Notes on a designed minibinder for the flagellar protein FliJ

The surface covered by this binder lies on the bacterial flagellar protein FliJ. It is mostly one long helix, with a smaller contribution from a second helix alongside. Small alanines and a few greasy side chains form a shallow strip, and many charged residues, most of them positive, flank it. Structures and outcomes alike were computed, not measured in a laboratory, so whether any of these designs really binds is unknown.

Target, FliJ: MAVKPEYRLSTVLKMRERKKEAAEQFLAECLKALRVEQDRLRDMENELERMIAKRNTKMREYSEKAMRGEMVAQAVTSSNVYIERLKELEESQKDAIEGQKSVIVQKEEAVRGARKDLVDATQDLKALEKHKEKWEDEVKREMQVKQDEAMDEIAQTIFLKNH

The binder is a 78-residue minibinder, and it served as the first template. Each mutant was compared with the current template and replaced it only if predicted to do better.

Starting binder: MSVADLLLRKLDALLDDDDDDDNAVDAADKAFDIFLQLVASVSNSSDGRTDDDWELLVSAFRRYQEFYDRIVSPQLRY

The predicted pose of the binder on its target:
């Protein structure tokens, strides 16, 4: 009775499985990183909206006071300086938003690369799995042939004993 | 030094060991385990990802791929 043969490339198969698993984990982390940056952009855009609303509210307050004659010349000058500072903060936020969009592009590139790495690792694993399946089928055929040969020998032995 | 930095240094030490051909399967299993621990360390950061954590993760994945090529490529030529 022959010992069941072992697939010679089982170590390579295990290593290809490991490579696929690592690529899966890396892709998951790239996707998480992209989501974090997208959320950060959303927060930055919401802050810009709040900055604009704040400036508009202050401009309206100062205009109403001026129309009621409630602002002296020094207060008008101070309010104009403050409004200009708010505008400068808004421009700085807009610049930061454009920078964040560039970061998101970089993470999108990383996701694309990670997906390609996963596809490649999966294809390599499938190719070896098919090779192993063909090998298993060949072993199965050889064992069936040996079983058929053993049965033929038994039948021949029985025939010779009776003749 | 973060846990991720320590794990990356352990991975680099494993990759720089040129004379460990007798235990290639064991080294490959160790490298995979180190990579997964590093992923877990980055994933468990309470504040999301820093640029340092991202760079460590990318470096670890590249190191693992290089290790795989070093270990697997000779076996595929048989």
């Amino acid at each position: 009775m022959a010992v069941k043969p072992e697939y010679r490339l089982s170590t390579v198969l295990k290593m290809r499985e490991r490579k696929k698993e690592a690529a899966e984990q890396f892709l998951a982390e790239c996707l998480k990183a992209l989501r974090v940056e997208q959320d950060r952009l959303r927060d930055m855009e919401n802050e810009l909206e709040r900055m604009i609303a704040k400036r508009n509210t202050k401009m309206r307050e100062y205009s109403e006071k001026a129309m009621r004659g409630e602002m002296v010349a020094q207060a008008v000058t101070s309010s104009n300086v403050y409004i200009e500072r708010l505008k400068e903060l808004e421009e700085s936020q807009k610049d930061a938003i454009e920078g964040q969009k560039s970061v998101i592009v970089q993470k999108e590139e990383a996701v694309r690369g990670a997906r390609k790495d996963l596809v490649d690792a999966t294809q390599d694993l499938k190719a070896l799995e098919k090779h192993k399946e063909k090998w298993e089928d060949e072993v199965k055929r050889e064992m069936q042939v040996k079983q058929d040969e053993a049965m033929d020998e038994i039948a021949q032995t029985i025939f010779l004993k009776n003749h | 030094m973060s846990v991720a930095d320590l794990l990356l240094r352990k991975l680099d030490a494993l990759l720089d060991d040129d004379d460990d051909d007798d235990n290639a399967v064991d080294a490959a299993d160790k490298a995979f385990d180190i990579f997964l621990q590093l992923v877990a360390s980055v994933s468990n950061s309470s504040d999301g990802r820093t640029d340092d954590d991202w760079e460590l993760l990318v470096s670890a994945f590249r190191r693992y791929q290089e290790f795989y090529d070093r270990i697997v490529s000779p076996q595929l030529r048989y």

Two binder helices made the contacts. From helix 2, Phe32 and Phe35 packed on the target's Ala22, while Asp29 formed salt bridges with the target's Lys14 and Arg18. From helix 3, Trp54, Leu57, Phe61, Tyr64, Tyr68 and Leu76 lay along the target from Cys30 back to Val12. Between the helices, Arg49 paired with the target's Glu29.

The first mutant carried three mutations: valine 25 to serine, tyrosine 68 to leucine and leucine 76 to valine. Its predicted affinity fell sharply, and the template stayed. In the template, Val25 packed on the target's Thr11, Tyr68 on Met15, Arg16 and Lys19, and Leu76 on Val12 and Arg16. The mutant gave no reliable modelled pose, so its new contacts cannot be described. All three mutations trimmed or removed nonpolar surface, which may have contributed, but their shares cannot be separated.

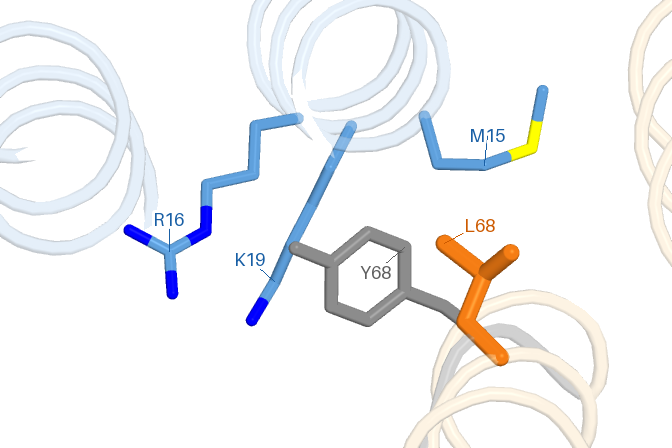
Tyrosine 68 to leucine, laid onto the template's pose, with the target's Met15, Arg16 and Lys19; the old side chain is gray, the new one orange and the target's residues blue. In every panel, a dashed line is a polar contact in that particular model; only those that persist from model to model count as bonds in the text.

The next mutant combined leucine 57 to proline with leucine 76 to alanine. It ranked far lower than the template, which was kept. Leu57 had packed on the target's Phe26 and Glu29, and Leu76 on Val12 and Arg16. Again the model settled on no dependable pose. Proline commonly disrupts a helix, and position 57 is inside helix 3, so damage to the helix is a plausible reason, though the loss of bulk at 76 came with it.

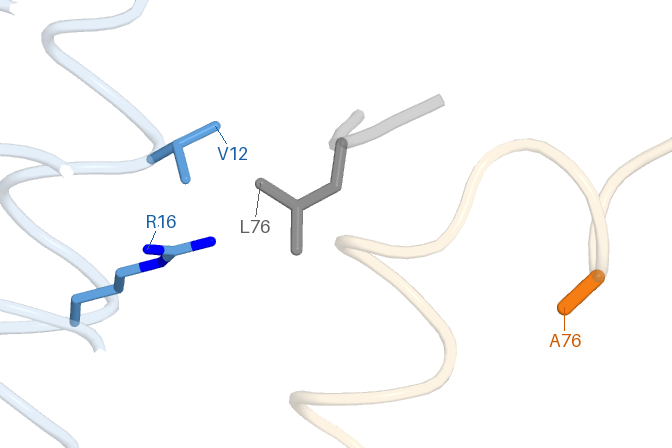
Leucine 76 to alanine, laid onto the template's pose, with the target's Val12 and Arg16.

Then came phenylalanine 35 to leucine, leucine 57 to arginine and tyrosine 68 to phenylalanine. Together they were predicted to weaken binding, and the template did not change. Leu35 lost the packing on the target's Ala22. Arg57 gained a salt bridge with Glu29 but no longer packed on Phe26, and Phe68 kept Met15 and Lys19 but not Arg16. The whole pose also shifted, so the drop probably reflects a broader rearrangement rather than one side chain.

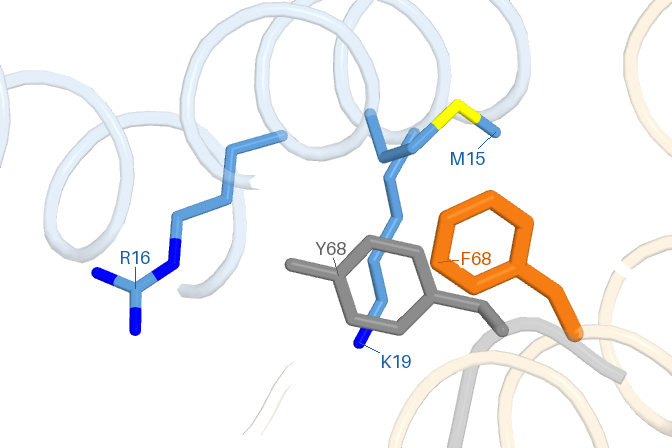
Tyrosine 68 to phenylalanine, with the target's Met15, Arg16 and Lys19.

Leucine 15 to isoleucine, phenylalanine 61 to tyrosine and isoleucine 71 to leucine were tried next. This mutant was predicted to strengthen binding and became the template. Phe61 had packed on the target's Ala22, Ala23, Phe26 and Asp117. Tyr61 still packed on Ala23 and Phe26, and now hydrogen-bonded to Asp117. A likely reason is that tyrosine keeps the aromatic ring while giving the acid a polar partner. Positions 15 and 71 had no steady target contact before or after, but their effects were not tested separately.

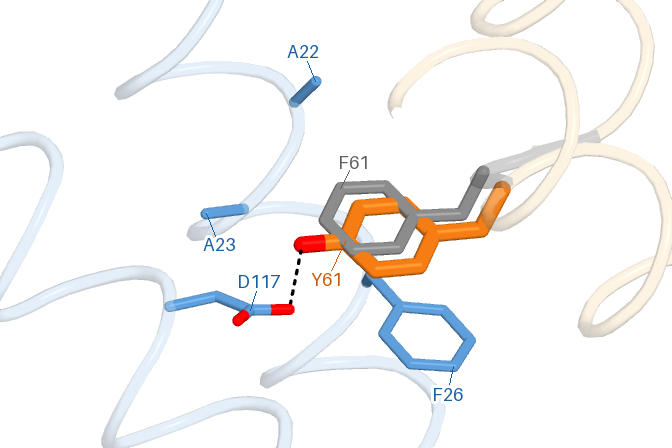
Phenylalanine 61 to tyrosine, with the target's Ala22, Ala23, Phe26 and Asp117.

On this template, alanine 28 was changed to asparagine and serine 43 to arginine. Predicted affinity rose again, and the mutant became the new template. Ala28 had made only slight contact with the target's Met15, whereas Asn28 packed on it. Ser43 had hydrogen-bonded to Glu29; Arg43 formed a salt bridge with Glu29, packed on it and hydrogen-bonded to Gln25, despite lying near the positive Lys32. The added reach and charge of arginine may have helped, but the two mutations were not separated.

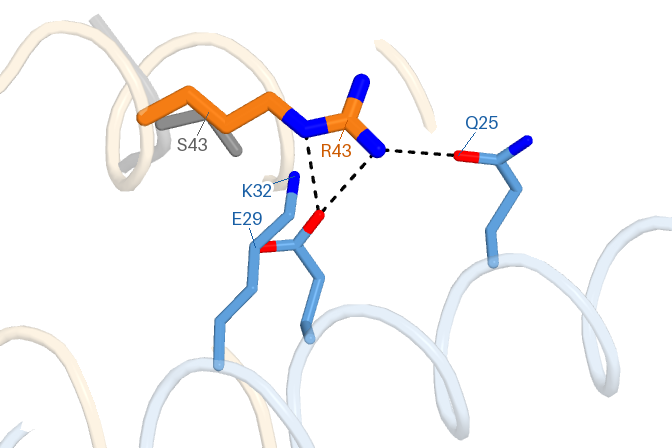
Serine 43 to arginine, with the target's Gln25, Glu29 and Lys32.

Aspartate 29 to asparagine, tyrosine 64 to asparagine and tyrosine 68 to glutamate followed. The mutant was expected to bind far less well, and the template was retained. Asn29 replaced the salt bridge to the target's Arg18 with a hydrogen bond, and Asn64 hardly contacted Ala22. Glu68 packed on Arg18 and Lys19 and hydrogen-bonded to the backbone of Lys19, but lost Met15 and Arg16. The loss of two aromatic rings plausibly outweighed the new polar contacts.

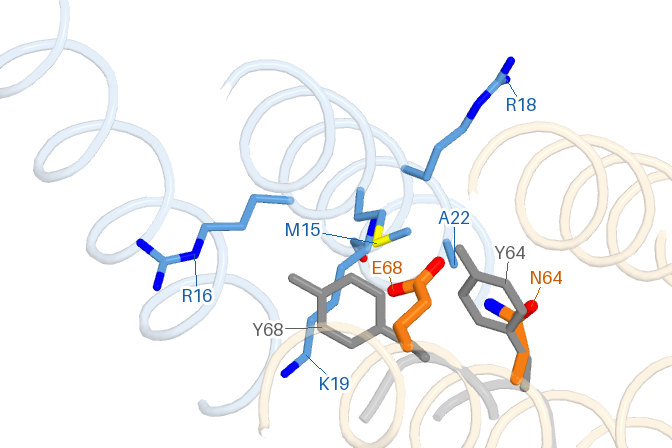
Tyrosine 68 to glutamate and tyrosine 64 to asparagine, with the target's Met15, Arg16, Arg18, Lys19 and Ala22.

Another mutant had asparagine 28 to glutamate, phenylalanine 35 to histidine and valine 72 to isoleucine. Predicted affinity decreased greatly, so the template held. Glu28 still packed on the target's Met15 and added a salt bridge with Arg18; His35 still packed on Ala22; Ile72 exchanged Val12 for Met15. Nearby, Phe32 lost Ala22, and Arg43 lost its hydrogen bond to Gln25. These changes do not clearly account for so large a fall.

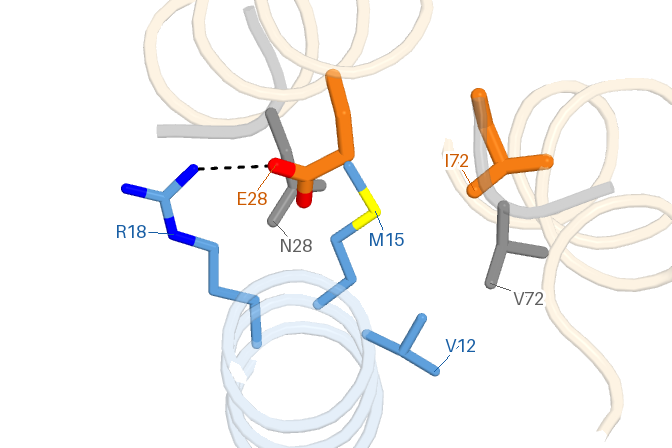
Asparagine 28 to glutamate and valine 72 to isoleucine, with the target's Val12, Met15 and Arg18.

Arginine 49 to serine, tyrosine 61 to serine and leucine 76 to lysine were then combined. This mutant ranked far below the template, which remained in place. Ser49 and Lys76 had no steady contact with the target, so the salt bridge to Glu29 and the packing on Val12 were both gone. Ser61 kept only Phe26, losing Ala22, Ala23 and the hydrogen bond to Asp117. Serine is probably too small to replace the tyrosine ring, though three losses arrived together.

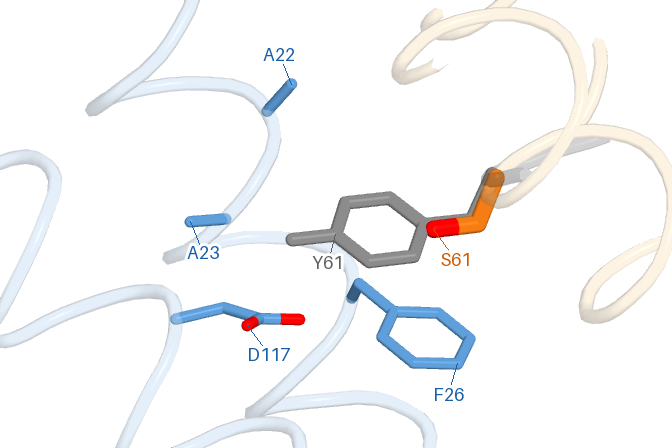
Tyrosine 61 to serine, with the target's Ala22, Ala23, Phe26 and Asp117.

The mutations arginine 49 to tyrosine, leucine 57 to histidine and glutamine 75 to tyrosine came next. Predicted affinity stayed about level, and the template was not replaced. Tyr49 gave up the salt bridge with the target's Glu29 but hydrogen-bonded to it, and packed on Lys32 and Ala33. His57 kept Phe26 and Glu29, and Tyr75 added Met15 to Thr11 and Val12. The new contacts may have balanced the lost charge pairing.

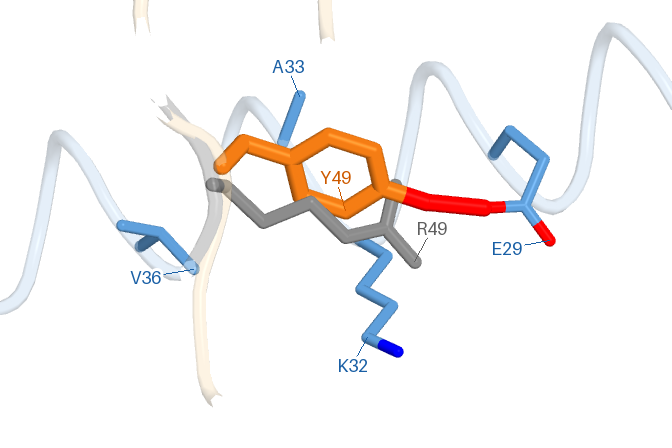
Arginine 49 to tyrosine, with the target's Glu29, Lys32, Ala33 and Val36.

Phenylalanine 32 to alanine, tyrosine 61 to arginine and tyrosine 64 to phenylalanine made up the following mutant. It was predicted to weaken binding severely, and the template was kept. Phe32 had packed on the target's Arg18, Glu21 and Ala22, Tyr61 on Ala22, Ala23 and Phe26, and Tyr64 on Ala22. No trustworthy pose emerged for the mutant. Losing the rings at 32 and 61 is a reasonable suspect, but the mutations cannot be told apart here.

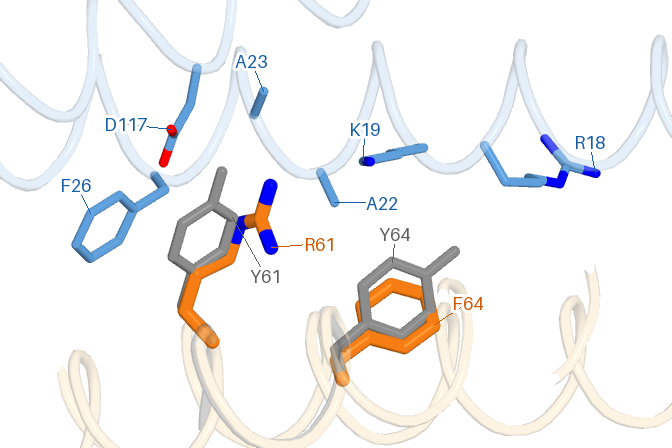
Tyrosine 61 to arginine and tyrosine 64 to phenylalanine, laid onto the template's pose, with the target's Arg18, Lys19, Ala22, Ala23, Phe26 and Asp117.

Arginine 43 to lysine was paired with valine 58 to arginine. The mutant ranked level with the template, which stayed. Lys43 kept the salt bridge with the target's Glu29 but lost the packing there and the hydrogen bond to Gln25. Arg58 still packed on Phe26, as Val58 had. Retaining the positive charge at 43 may have been enough.

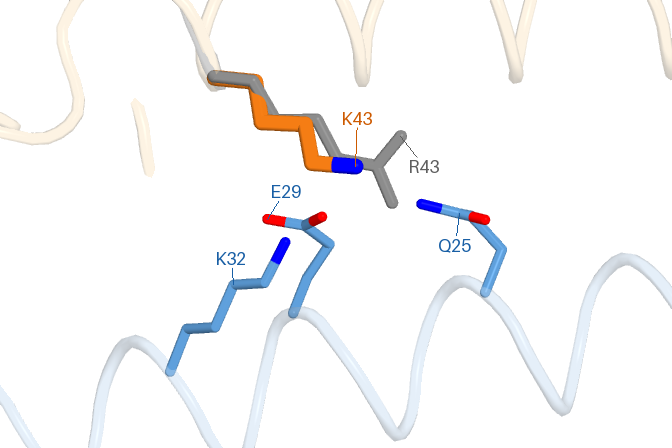
Arginine 43 to lysine, with the target's Gln25, Glu29 and Lys32.

Phenylalanine 32 to glutamine and tyrosine 78 to phenylalanine were tried together. Predicted affinity dropped steeply, leaving the template unchanged. Phe32 had packed on the target's Arg18, Glu21 and Ala22, while Tyr78 had made only marginal contact with Arg8 and Leu9. The mutant had no reliable pose. Replacing a greasy ring with a polar chain at 32 is the likelier cause, though not an isolated one.

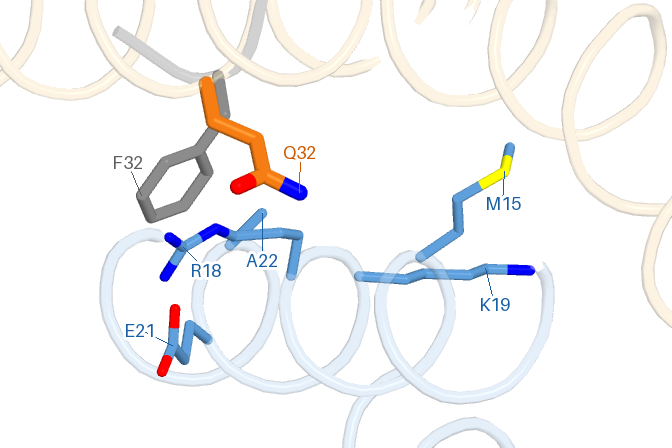
Phenylalanine 32 to glutamine, laid onto the template's pose, with the target's Met15, Arg18, Lys19, Glu21 and Ala22.

Aspartate 29 to glutamate was joined by phenylalanine 35 to isoleucine. The pair was expected to reduce affinity strongly, and the template stood. Glu29 kept the salt bridge with the target's Arg18 and packed on it too, but Ile35 lost Ala22. Elsewhere, Arg49 lost its salt bridge with the target's Glu29 and lay near the like-charged Arg40. Losing the ring at 35 may have contributed.

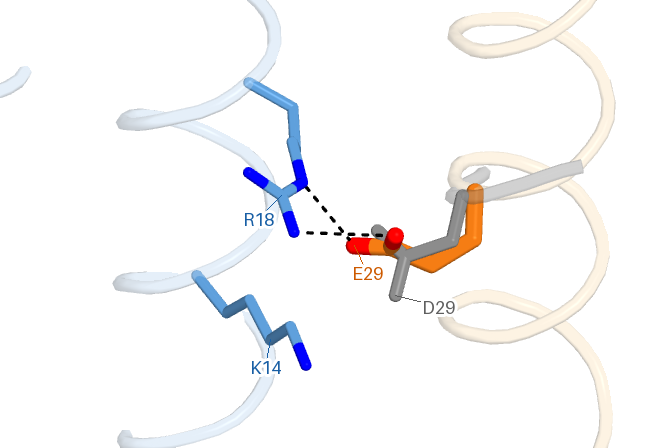
Aspartate 29 to glutamate, with the target's Lys14 and Arg18.

Tryptophan 54 to aspartate and glutamine 75 to valine formed the next mutant. It ranked lower than the template, which was carried on. Trp54 had packed on the target's Cys30, Ala33, Lys107 and Ala110. Asp54 formed a salt bridge with Lys107 but sat near the like-charged Glu37. Val75 kept Val12 and lost Thr11. One salt bridge probably did not repay the lost aromatic packing.

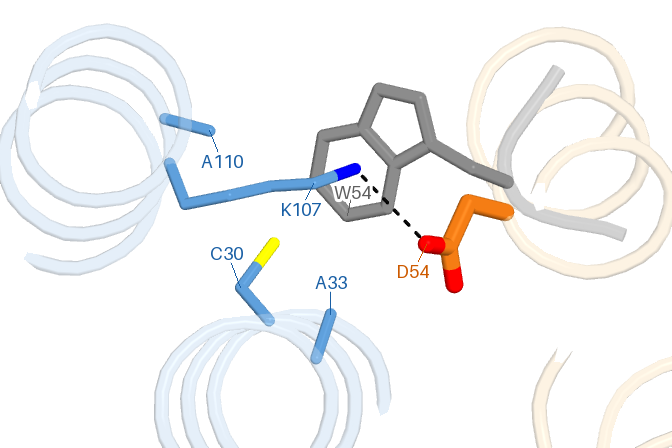
Tryptophan 54 to aspartate, with the target's Cys30, Ala33, Lys107 and Ala110.

Arginine 43 to methionine and tyrosine 64 to phenylalanine gave a mutant with almost unchanged predicted affinity, so the template was not replaced. Met43 packed on the target's Glu29 without the salt bridge or the hydrogen bond to Gln25. Phe64 kept Ala22 and added Arg18. That gain may have offset the lost polar contacts.

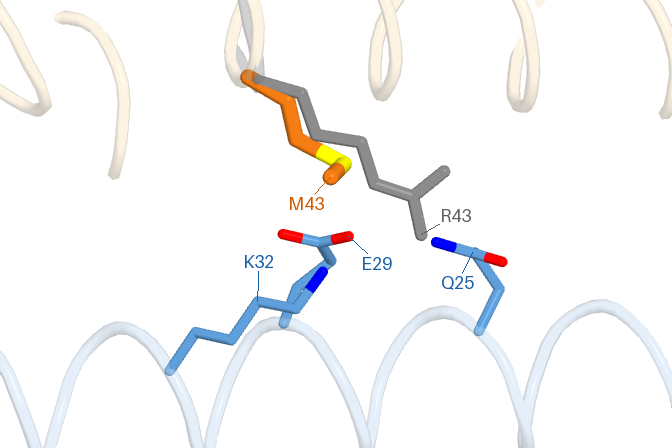
Arginine 43 to methionine, with the target's Gln25, Glu29 and Lys32.

Aspartate 19 to threonine, arginine 49 to isoleucine and tryptophan 54 to phenylalanine were next. Predicted affinity was again about equal, and the template remained. Position 19 had no steady target contact either way. Ile49 lost the salt bridge with the target's Glu29 and packed on Ala33. Phe54 kept Cys30, Ala33 and Lys107, losing only Ala110, perhaps because a smaller aromatic ring still fills most of that site.

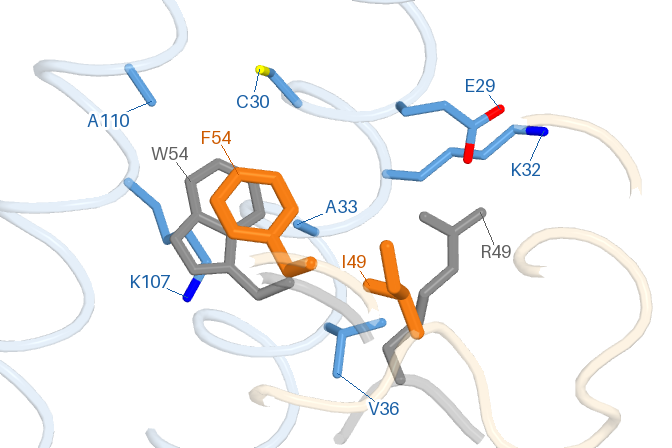
Tryptophan 54 to phenylalanine and arginine 49 to isoleucine, with the target's Glu29, Cys30, Lys32, Ala33, Val36, Lys107 and Ala110.

Asparagine 28 to glutamine and tyrosine 68 to tryptophan followed. The mutant ranked far lower, and the template was kept. Gln28 still packed on the target's Met15, but Trp68 had no steady contact, losing Met15, Arg16 and Lys19. Val72 and Gln75 also lost their packing. Tryptophan's extra bulk may not fit at 68.

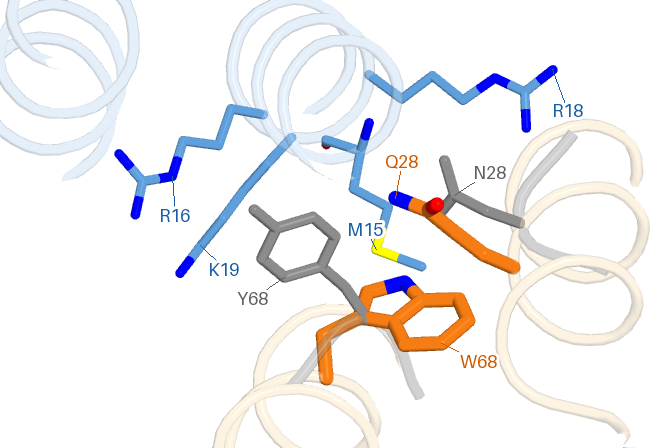
Tyrosine 68 to tryptophan and asparagine 28 to glutamine, with the target's Met15, Arg16, Arg18 and Lys19.

The last mutant joined tyrosine 64 to valine with tyrosine 68 to glutamine. It was predicted to weaken binding greatly, and the template stayed. Val64 lost the target's Ala22, and Gln68 kept only Lys19 of its three partners. Neither replacement has an aromatic ring, which probably mattered.

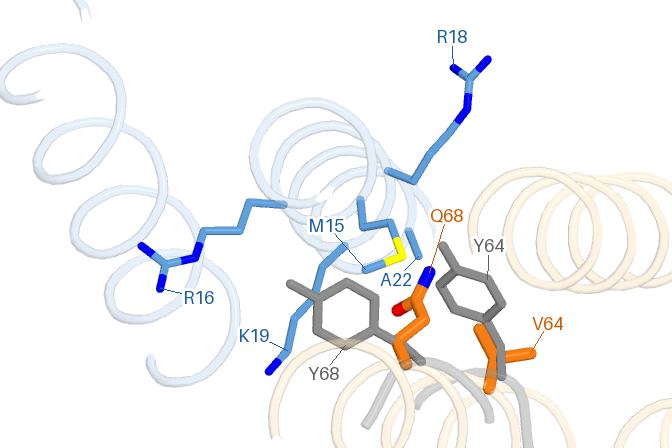
Tyrosine 68 to glutamine and tyrosine 64 to valine, with the target's Met15, Arg16, Arg18, Lys19 and Ala22.

The best design overall was therefore the template holding Ile15, Asn28, Arg43, Tyr61 and Leu71, and it ranked far higher than the starting binder.

Final binder: MSVADLLLRKLDALIDDDDDDDNAVDANDKAFDIFLQLVASVRNSSDGRTDDDWELLVSAYRRYQEFYDRLVSPQLRY

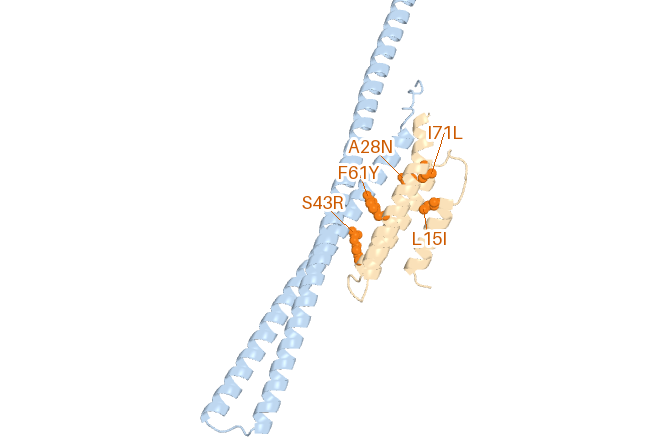
The whole final complex, with the target pale blue, the binder pale orange and the side chains that differ from the start shown as orange spheres.

What does this target want from a binder? The predictions favor an aromatic band along its alanine-lined strip. They favor phenylalanine at binder positions 32 and 35, and tyrosine at 61 and 68; every replacement tried for these residues came in a mutant that ranked lower, though always alongside other mutations. Position 64 accepted phenylalanine in one level mutant, while asparagine and valine appeared in much weaker ones. Position 54 seems to need an aromatic ring, with phenylalanine tolerated and aspartate disfavored.

At the edges, charge can help. Asp29 faces the target's Arg18, and Arg43 and Arg49 face its Glu29. Yet 43 accepted lysine or methionine, and 49 accepted tyrosine or isoleucine, in mutants that held level, so neither salt bridge looks essential. Leu76 is best left as a greasy contact for Val12, since valine, alanine and lysine there all appeared in far weaker mutants. The predictions also advise against proline at 57, where histidine was tolerated, and against trading the central rings for small or polar side chains. Because mutations were usually combined, these are preferences to test one at a time, not settled rules.